User: The target is a Sortilin N-terminal domain-containing protein from bacteria.

Target sequence: MQNHGGWAEWDGPGGPRPGIGVLRSDDHGKSWRSIAKGLPSDFGFPIVVHPHDPDTVYVLPLEPTTRTCPGSSPAVWRSENGGDSWRRLARGLPKKESFFTVQRDAMDIDELKSPALYFGTTTGQLWMGRDGGEEWTCLFDSLPPIHCVKVAVV

Starting binder: DDDDDDDEDEIIIEERSKNGDIETFDAMLHNKKTGKKVIVTPEIEADGGTLPAKYLEKIRKKMEEVSEKHNPS

Predicted structure:
């Protein structure tokens, strides 16, 4: 029941603070603290909270100057303790030569018991990460730039 | 069994609509082992205006009975 319903903002001129883009609020946005320790960058756009575990959060770090993945090696990062520590989830994602950006609304998670994550890229790929992001599959790879991804269980 | 593709997941593409410079489509992922269905809806730039033929062919190969919406004749 702990308040984990806050959000982190990675984007925007000056966001909450320059160079710090992964923030958590425990008081509905009245105050914010950085949870970027352990991430390869404190900049990025998407953040998603697990639908059944408010302490599990996913982010996709980007380099602030290029807005592409650090090291040209994309990964989603997961915390299972509200941002106190992070695990890199990249199995199945490209290991290099990935120069895409994932925009703020272009990552989402389904509400199944074992959710999958989905993100779309500005280079036209739609990725699915099964088992909470443990393994990634490219669903489509030649779309126009993707600006938003929404997911619903039917 | 030939499973070089998503043989656990069936993908059906439904072309939706174009609103200004934004187009959306639904990709339904159907897990045949669990019966669960998830609809993933990307918003894409309207360059091209239609789904690439590559995705139509992928759908046709996996479903065979599905009518093609983007290749009428």
């Amino acid at each position: 029941m702990q308040n984990h319903g806050g959000w982190a903002e990675w984007d925007g001129p000056g966001g909450p603070r320059p160079g710090i883009g992964v923030l958590r609020s425990d008081d509905h946005g009245k105050s914010w603290r950085s949870i970027a320790k352990g991430l390869p960058s404190d900049f990025g756009f998407p953040i998603v909270v697990h639908p059944h575990d408010p302490d599990t959060v996913y982010v996709l770090p980007l380099e602030p100057t290029t807005r592409t993945c650090p090291g040209s090696s994309p990964a989603v990062w997961r915390s299972e303790n509200g941002g106190d520590s992070w695990r890199r989830l990249a199995r199945g994602l490209p290991k290099k030569e990935s120069f895409f950006t994932v925009q703020r609304d272009a990552m989402d998670i389904d509400e199944l018991k074992s959710p999958a994550l989905y993100f779309g890229t500005t280079t036209g790929q739609l990725w699915m990460g099964r088992d909470g992001g443990e393994e990634w599959t490219c669903l489509f790879d030649s779309l126009p730039p993707i600006h938003c991804v929404k997911v619903a269980v039917v | 069994d030939d499973d070089d593709d998503d043989d656990e997941d069936e993908i059906i593409i439904e072309e939706r609509s174009k609103n200004g410079d934004i187009e959306t489509f639904d990709a339904m992922l159907h897990n045949k082992k669990t019966g669960k269905k998830v609809i993933v809806t990307p918003e894409i730039e309207a360059d091209g205006g239609t789904l690439p033929a590559k995705y139509l062919e992928k759908i046709r190969k996996k479903m065979e009975e599905v009518s093609e919406k983007h290749n009428p004749s």

Advisor: Every structure and every effect on binding discussed here is computed by a prediction model rather than measured.

User: If we swap in K36D, does the binder hold onto the target any differently?

Advisor: Yes, it is predicted to hold on better. Binder position 36, in the third strand, rests against target L112 as either lysine or aspartate, so the contacts don't explain the gain. A shorter, negatively charged side chain may simply suit this spot. The K36D variant becomes the parent for the next step.

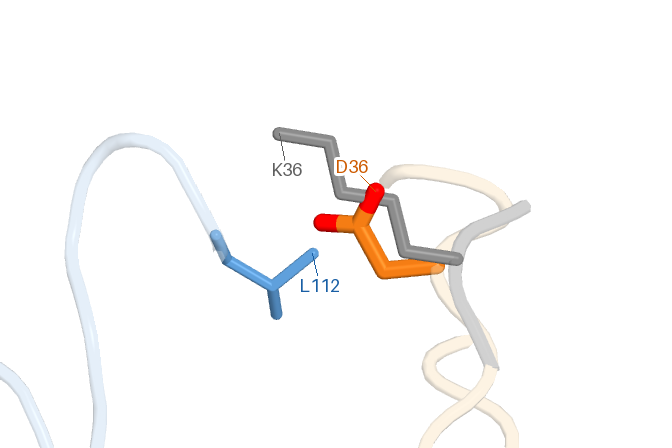
K36D beside target L112, with the old side chain in gray, the new one in orange and target residues in blue. The close-ups each come from a single predicted structure, whose polar contacts are dashed; the text follows the consensus of the predictions, so the two can differ.

User: Does I13K compromise recognition of the target?

Advisor: Yes, predicted recognition is compromised. In the parent, I13 of the binder's first strand lies against target F140. With lysine, the model cannot place the binder reliably. A charged group is probably a poor substitute for hydrocarbon beside that aromatic ring, and I13 stays.

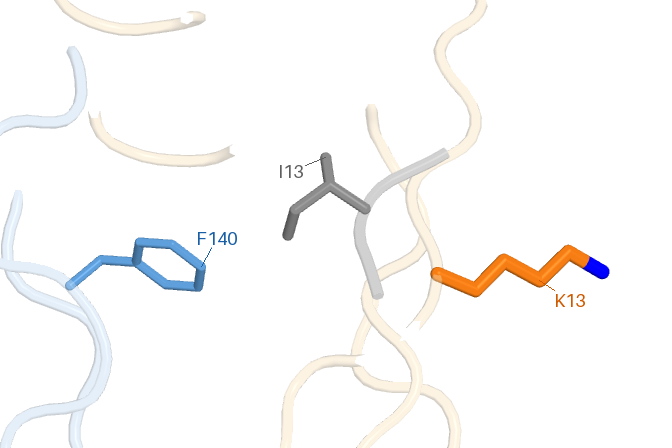
I13K shown with target F140.

User: How is binding affected by D36M?

Advisor: Very negatively, in the prediction. The binder's D36 touches target L112, and methionine might seem a natural partner for leucine, yet the variant has no dependable binding pose. Since even lysine allowed one, this position may prefer polar side chains despite its hydrophobic neighbor. The parent keeps D36.

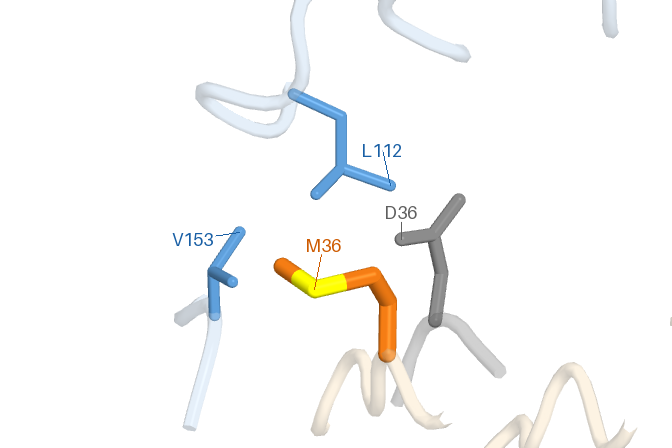
D36M shown with target L112 and V153.

User: What would you expect if I39F+Y55F were applied to the binder and then tested against the target?

Advisor: Expect weaker binding, likely. The binder's I39, in the third strand, makes a backbone hydrogen bond with target A152 and leans on V154, while its helix residue Y55 meets target S142, L143 and P144. The variant's placement is uncertain. A ring may fit poorly at 39, or the tyrosine hydroxyl may be missed, but this step cannot separate the two. Neither mutation is kept.

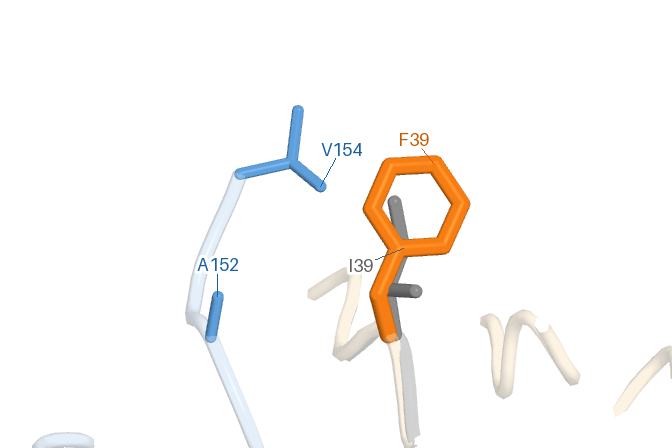
I39F shown with target A152 and V154.

User: Claim: the D9Y+V40I variant and the parent bind the target about equally. True or false?

Advisor: False; the variant is predicted to bind better. In the binder's first strand, position 9 gives up a salt bridge with target R130 and lays a tyrosine against M128, while binder E8 takes over the bridge. In the third strand, I40 meets the same target residues as valine did, Y118, L126 and V151, with an extra carbon that may fill the space better. Binder K54 also gains a salt bridge with target D141, though a few contacts elsewhere lapse. Either mutation could be responsible, and both carry forward.

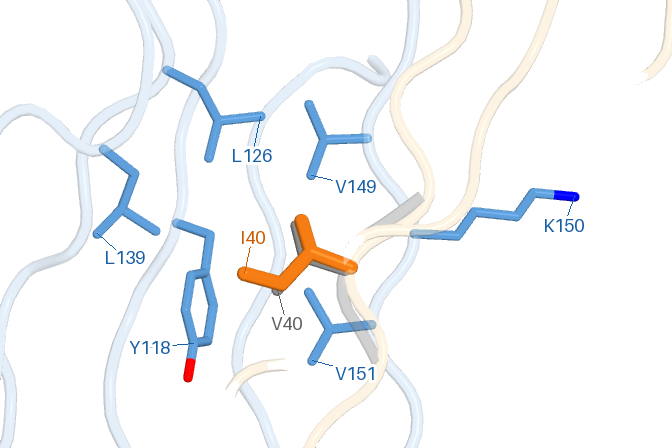
V40I shown with target Y118, L126, L139, V149, K150 and V151.

User: With K37L+L51R swapped in, does the binder hold onto the target any differently?

Advisor: Yes, it loses some hold in the model. Leucine at binder position 37, in the third strand, preserves both the backbone hydrogen bond and the packing with target V154. In the binder's loop, L51 only grazes target L143, and R51 finds no lasting partner. The salt bridge from binder K54 to target D141 also disappears. The cost could come from either mutation, and the parent is unchanged.

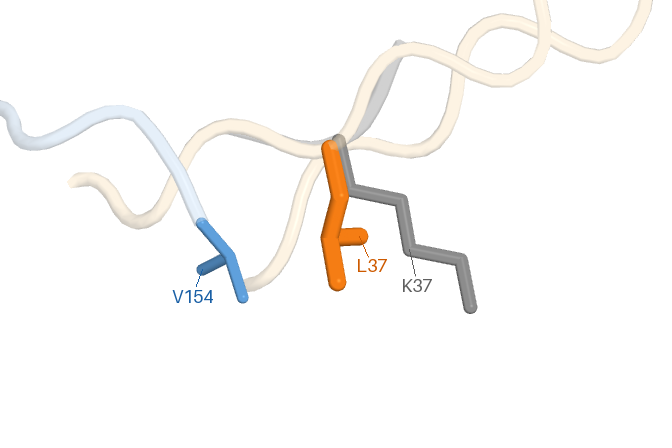
K37L shown with target V154.

User: Does A27R+Y55F compromise recognition of the target?

Advisor: Yes, severely, according to the prediction, which settles on no clear pose. The binder's A27, in the second strand, sits against target F140, where a long, charged arginine may be hard to accommodate. Binder Y55 now touches target F140 and L143 and hydrogen-bonds to the backbone of D141, which a phenylalanine side chain cannot do. Both are plausible causes, and both mutations are dropped.

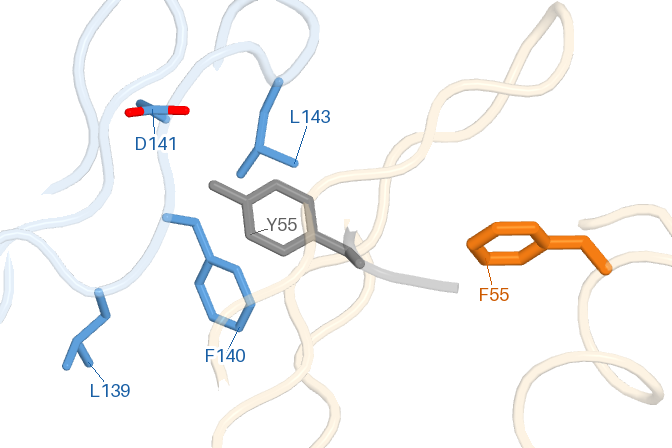
Y55F, with the variant overlaid on the earlier design's pose, beside target L139, F140, D141 and L143.

User: How is binding affected by E43K+I44F?

Advisor: Positively, the model predicts. Binder position 43, at the end of the third strand, reverses its charge but keeps its backbone hydrogen bonds with target H147 and C148. In the following loop, I44 touched target P144 and I146, and F44 reaches L143 as well. The binder's helix contacts shift too: Y55 gains target P144 and P145, and I59 gains P144, while K54 loses D141. Fuller coverage of this hydrophobic target loop may explain the gain, although the charge change could contribute. The pair joins the parent.

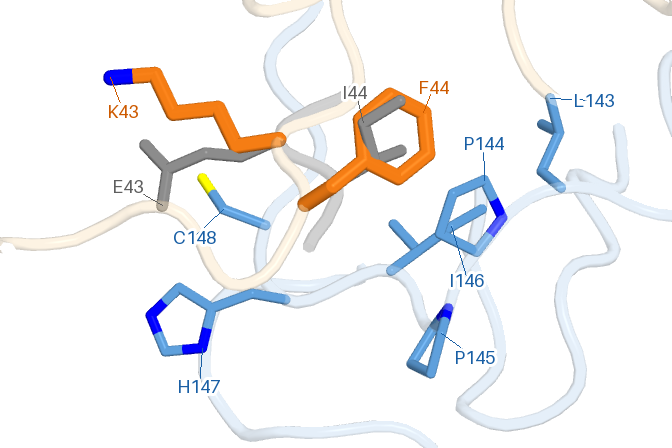
E43K+I44F shown with target L143, P144, P145, I146, H147 and C148.

User: What would you expect from K37F?

Advisor: Expect much weaker binding. Binder F37 retains the backbone bond and packing that lysine had with target V154, but farther away, binder L29 loses target M128 and L139, and binder P42 loses target L126. The ring may disturb how the sheet sits. With the earlier variant carrying leucine here, this hints that position 37 disfavors hydrophobic side chains. The parent keeps K37.

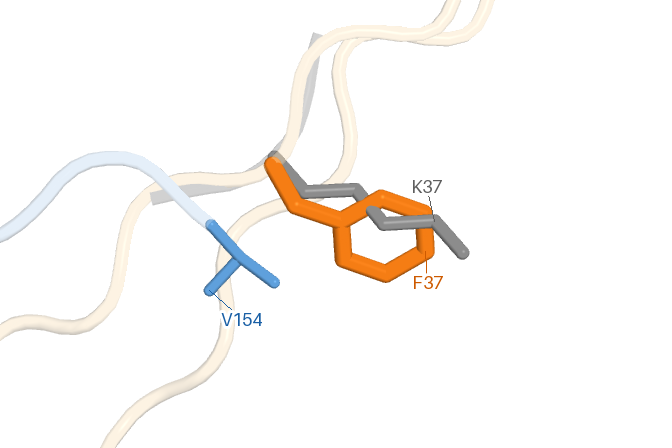
K37F shown with target V154.

User: Claim: the F44V variant and the parent bind about equally. True or false?

Advisor: False; the variant is predicted to bind far worse. Valine at binder position 44 still touches target P144 and I146 but no longer reaches L143. Binder Y55 also loses target P145, and binder I59 loses P144. Valine seems too small to cover this loop and support the helix against it, so F44 remains.

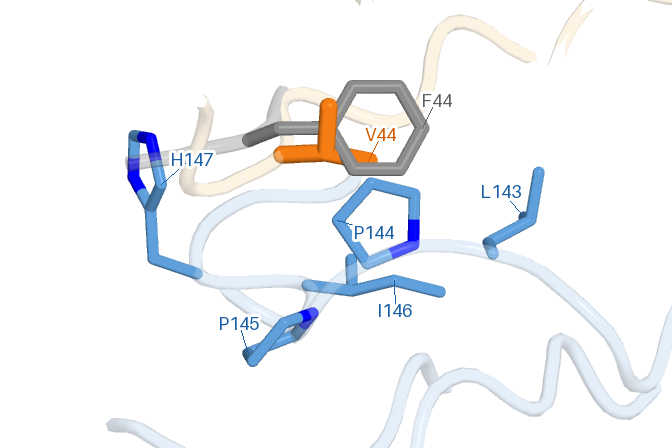
F44V shown with target L143, P144, P145, I146 and H147.

User: If we swap in I11Q+K43E, does the binder's hold change?

Advisor: Yes, its predicted hold drops sharply. The binder's I11, in the first strand, only brushes target L139, and Q11 lightly meets L139 and F140. Binder E43 keeps the backbone bonds to target H147 and C148, but the helix loses contacts with target L143, P144 and P145. A polar amide near hydrophobic residues may be costly, or lysine may be preferable at 43; the effects are not separated. The parent stands.

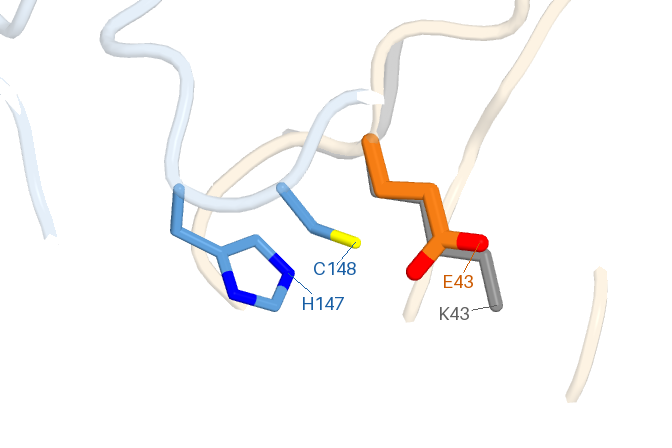
K43E shown with target H147 and C148.

User: Does V38H compromise recognition of the target?

Advisor: Yes, predicted recognition is badly compromised. The binder's V38, in the third strand, nestles against target D110, L112 and V153. With histidine, no trustworthy arrangement of the complex emerges. Valine is compact and favors strands, so a larger, polar ring probably fits this site poorly. V38 is retained.

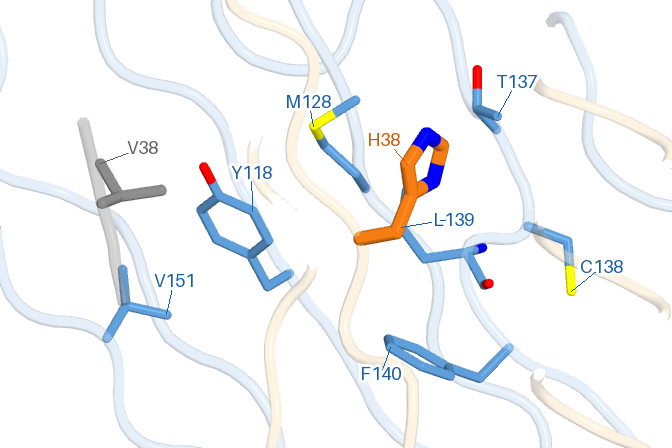
V38H, with the variant overlaid on the earlier design's pose, beside target Y118, M128, T137, C138, L139, F140 and V151.

User: How is binding affected by K37R?

Advisor: Positively, in the model. Binder R37 keeps the backbone hydrogen bond with target V154 but no longer rests against that residue, and binder I13 loses target F140. These contacts don't account for the improvement. Across the variants, position 37 appears to favor a long, positively charged side chain over a hydrophobic one. R37 enters the parent.

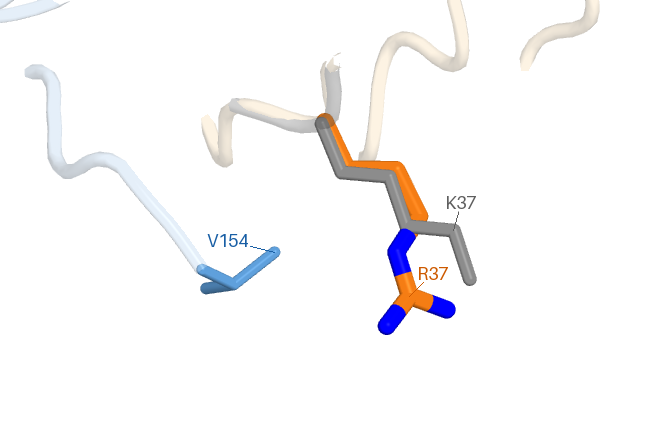
K37R shown with target V154.

User: What would you expect if K43W were applied?

Advisor: Expect weaker binding, probably. Binder W43 keeps the backbone bonds to target H147 and C148 and still lies against C148, so the large ring brings no new partner. Elsewhere the changes are mixed: binder P42 gains target I146, for example, while binder V38 loses V153 and K58 loses P144. The cause is unclear, but lysine is favored over tryptophan here and stays.

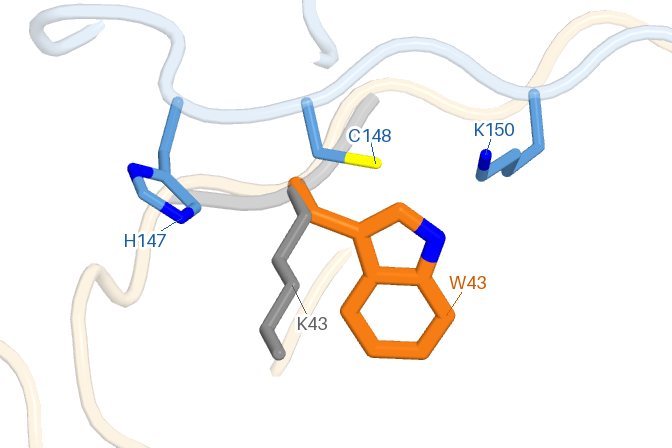
K43W shown with target H147, C148 and K150.

User: Claim: the D2N+A27L variant and the parent bind about equally. True or false?

Advisor: False; the modelled binding is worse. Binder position 2, in the N-terminal tail, has no persistent target contact either way. Binder L27 meets target F140 as alanine did, but among several shifts, binder I11 loses F140, V38 loses target V153 and P42 loses target L126. Crowding at 27 is the likelier cause and would fit the arginine variant too, though neither was a single mutation. The parent keeps D2 and A27.

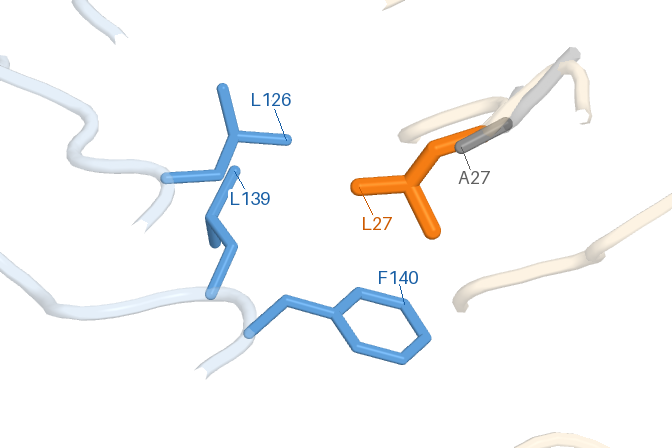
A27L shown with target L126, L139 and F140.

User: If we swap in F44W, does the binder hold on any differently?

Advisor: Yes, it is predicted to lose much of its hold. Binder F44 spans target L143, P144 and I146, whereas tryptophan touches only P144, and binder Y55 loses target P145. Together with the valine result, this suggests a site that selects for shape, with phenylalanine fitting better than either a smaller or a larger side chain. F44 stays.

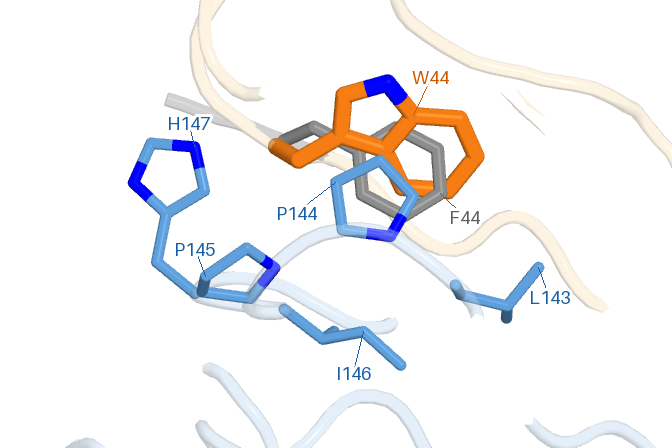
F44W shown with target L143, P144, P145, I146 and H147.

User: Does P42L+K62R compromise recognition of the target?

Advisor: Yes, computed recognition suffers. In the binder's third strand, P42 touches target L126, and leucine adds V149. In the helix, R62 preserves lysine's salt bridge and hydrogen bond with target D141 and its contact with L143, while adding S142. However, binder F25 loses target L143, Y55 loses P145 and K58 loses P144. The local gains may come at the expense of the wider fit, and neither mutation is adopted.

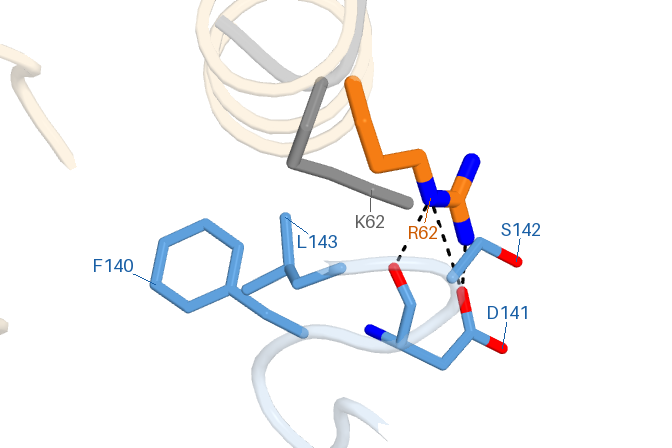
K62R shown with target F140, D141, S142 and L143.

User: How is binding affected by D5G+P42L?

Advisor: Very negatively, the model predicts. The binder's tail residue D5 has no regular partner, and G5 only skims target R130, while binder E8 loses its salt bridge to that arginine. Binder L42 again adds target V149, and again binder F25 loses target L143 and Y55 loses P145. The repeated pattern suggests that proline's rigid shape helps seat the binder, although P42L is never tried alone. The parent is unchanged.

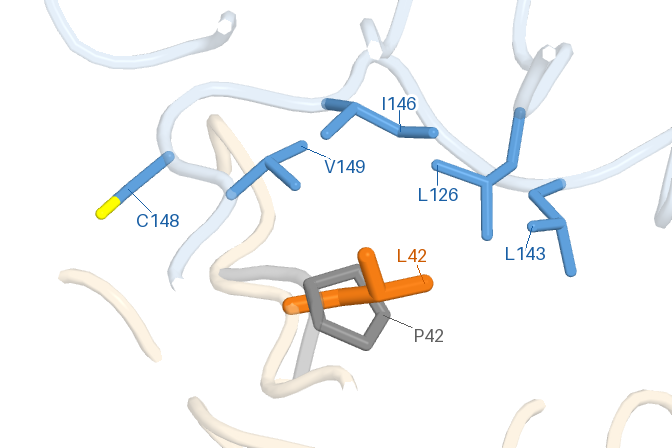
P42L shown with target L126, L143, I146, C148 and V149.

User: Which design comes out best, and what does this target want from a binder?

Advisor: The best carries D9Y+K36D+K37R+V40I+E43K+I44F. It is predicted to bind far better than the starting binder, with a confidently modelled interface.

Final sequence: DDDDDDDEYEIIIEERSKNGDIETFDAMLHNKKTGDRVIITPKFEADGGTLPAKYLEKIRKKMEEVSEKHNPS

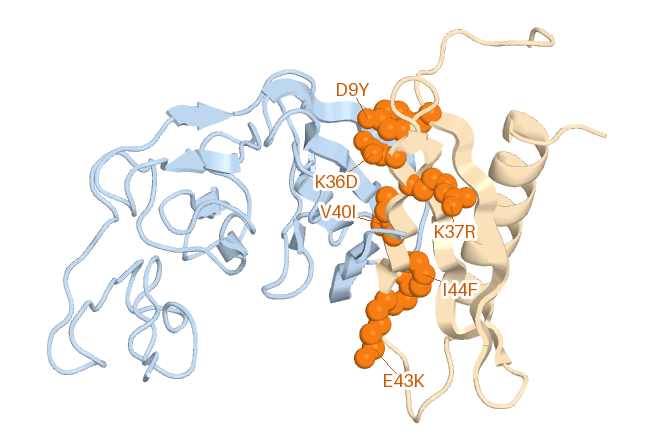
The whole final complex, with the target in pale blue, the binder in pale orange and side chains that differ from the start as orange spheres.

The predictions favor a binder strand that pairs with the target's last strand, through backbone hydrogen bonds from binder positions 37, 39, 41 and 43 to target V154, A152, K150, C148 and H147. Between these, compact hydrophobic side chains suit binder 38 and 40, facing target L112, V153, Y118, L126 and V151. Aspartate is favored at binder 36 and arginine at 37, with proline at 42 and lysine at 43 supported less directly.

Phenylalanine is favored at binder 44, covering target L143, P144 and I146, with binder Y55, K58 and I59 alongside and K62 bridging to target D141. Around target F140, the favored binder surface is nonpolar, with I11, I13, F25 and a small A27. Binder Y9 and L29 cover target M128, and binder E8 pairs with target R130.

The predictions argue against lysine at binder 13, methionine at 36, phenylalanine at 37, histidine at 38, tryptophan at 43, and valine or tryptophan at 44. Enlarging A27, replacing P42 or removing the Y55 hydroxyl also looks risky, though that evidence comes only from paired mutations.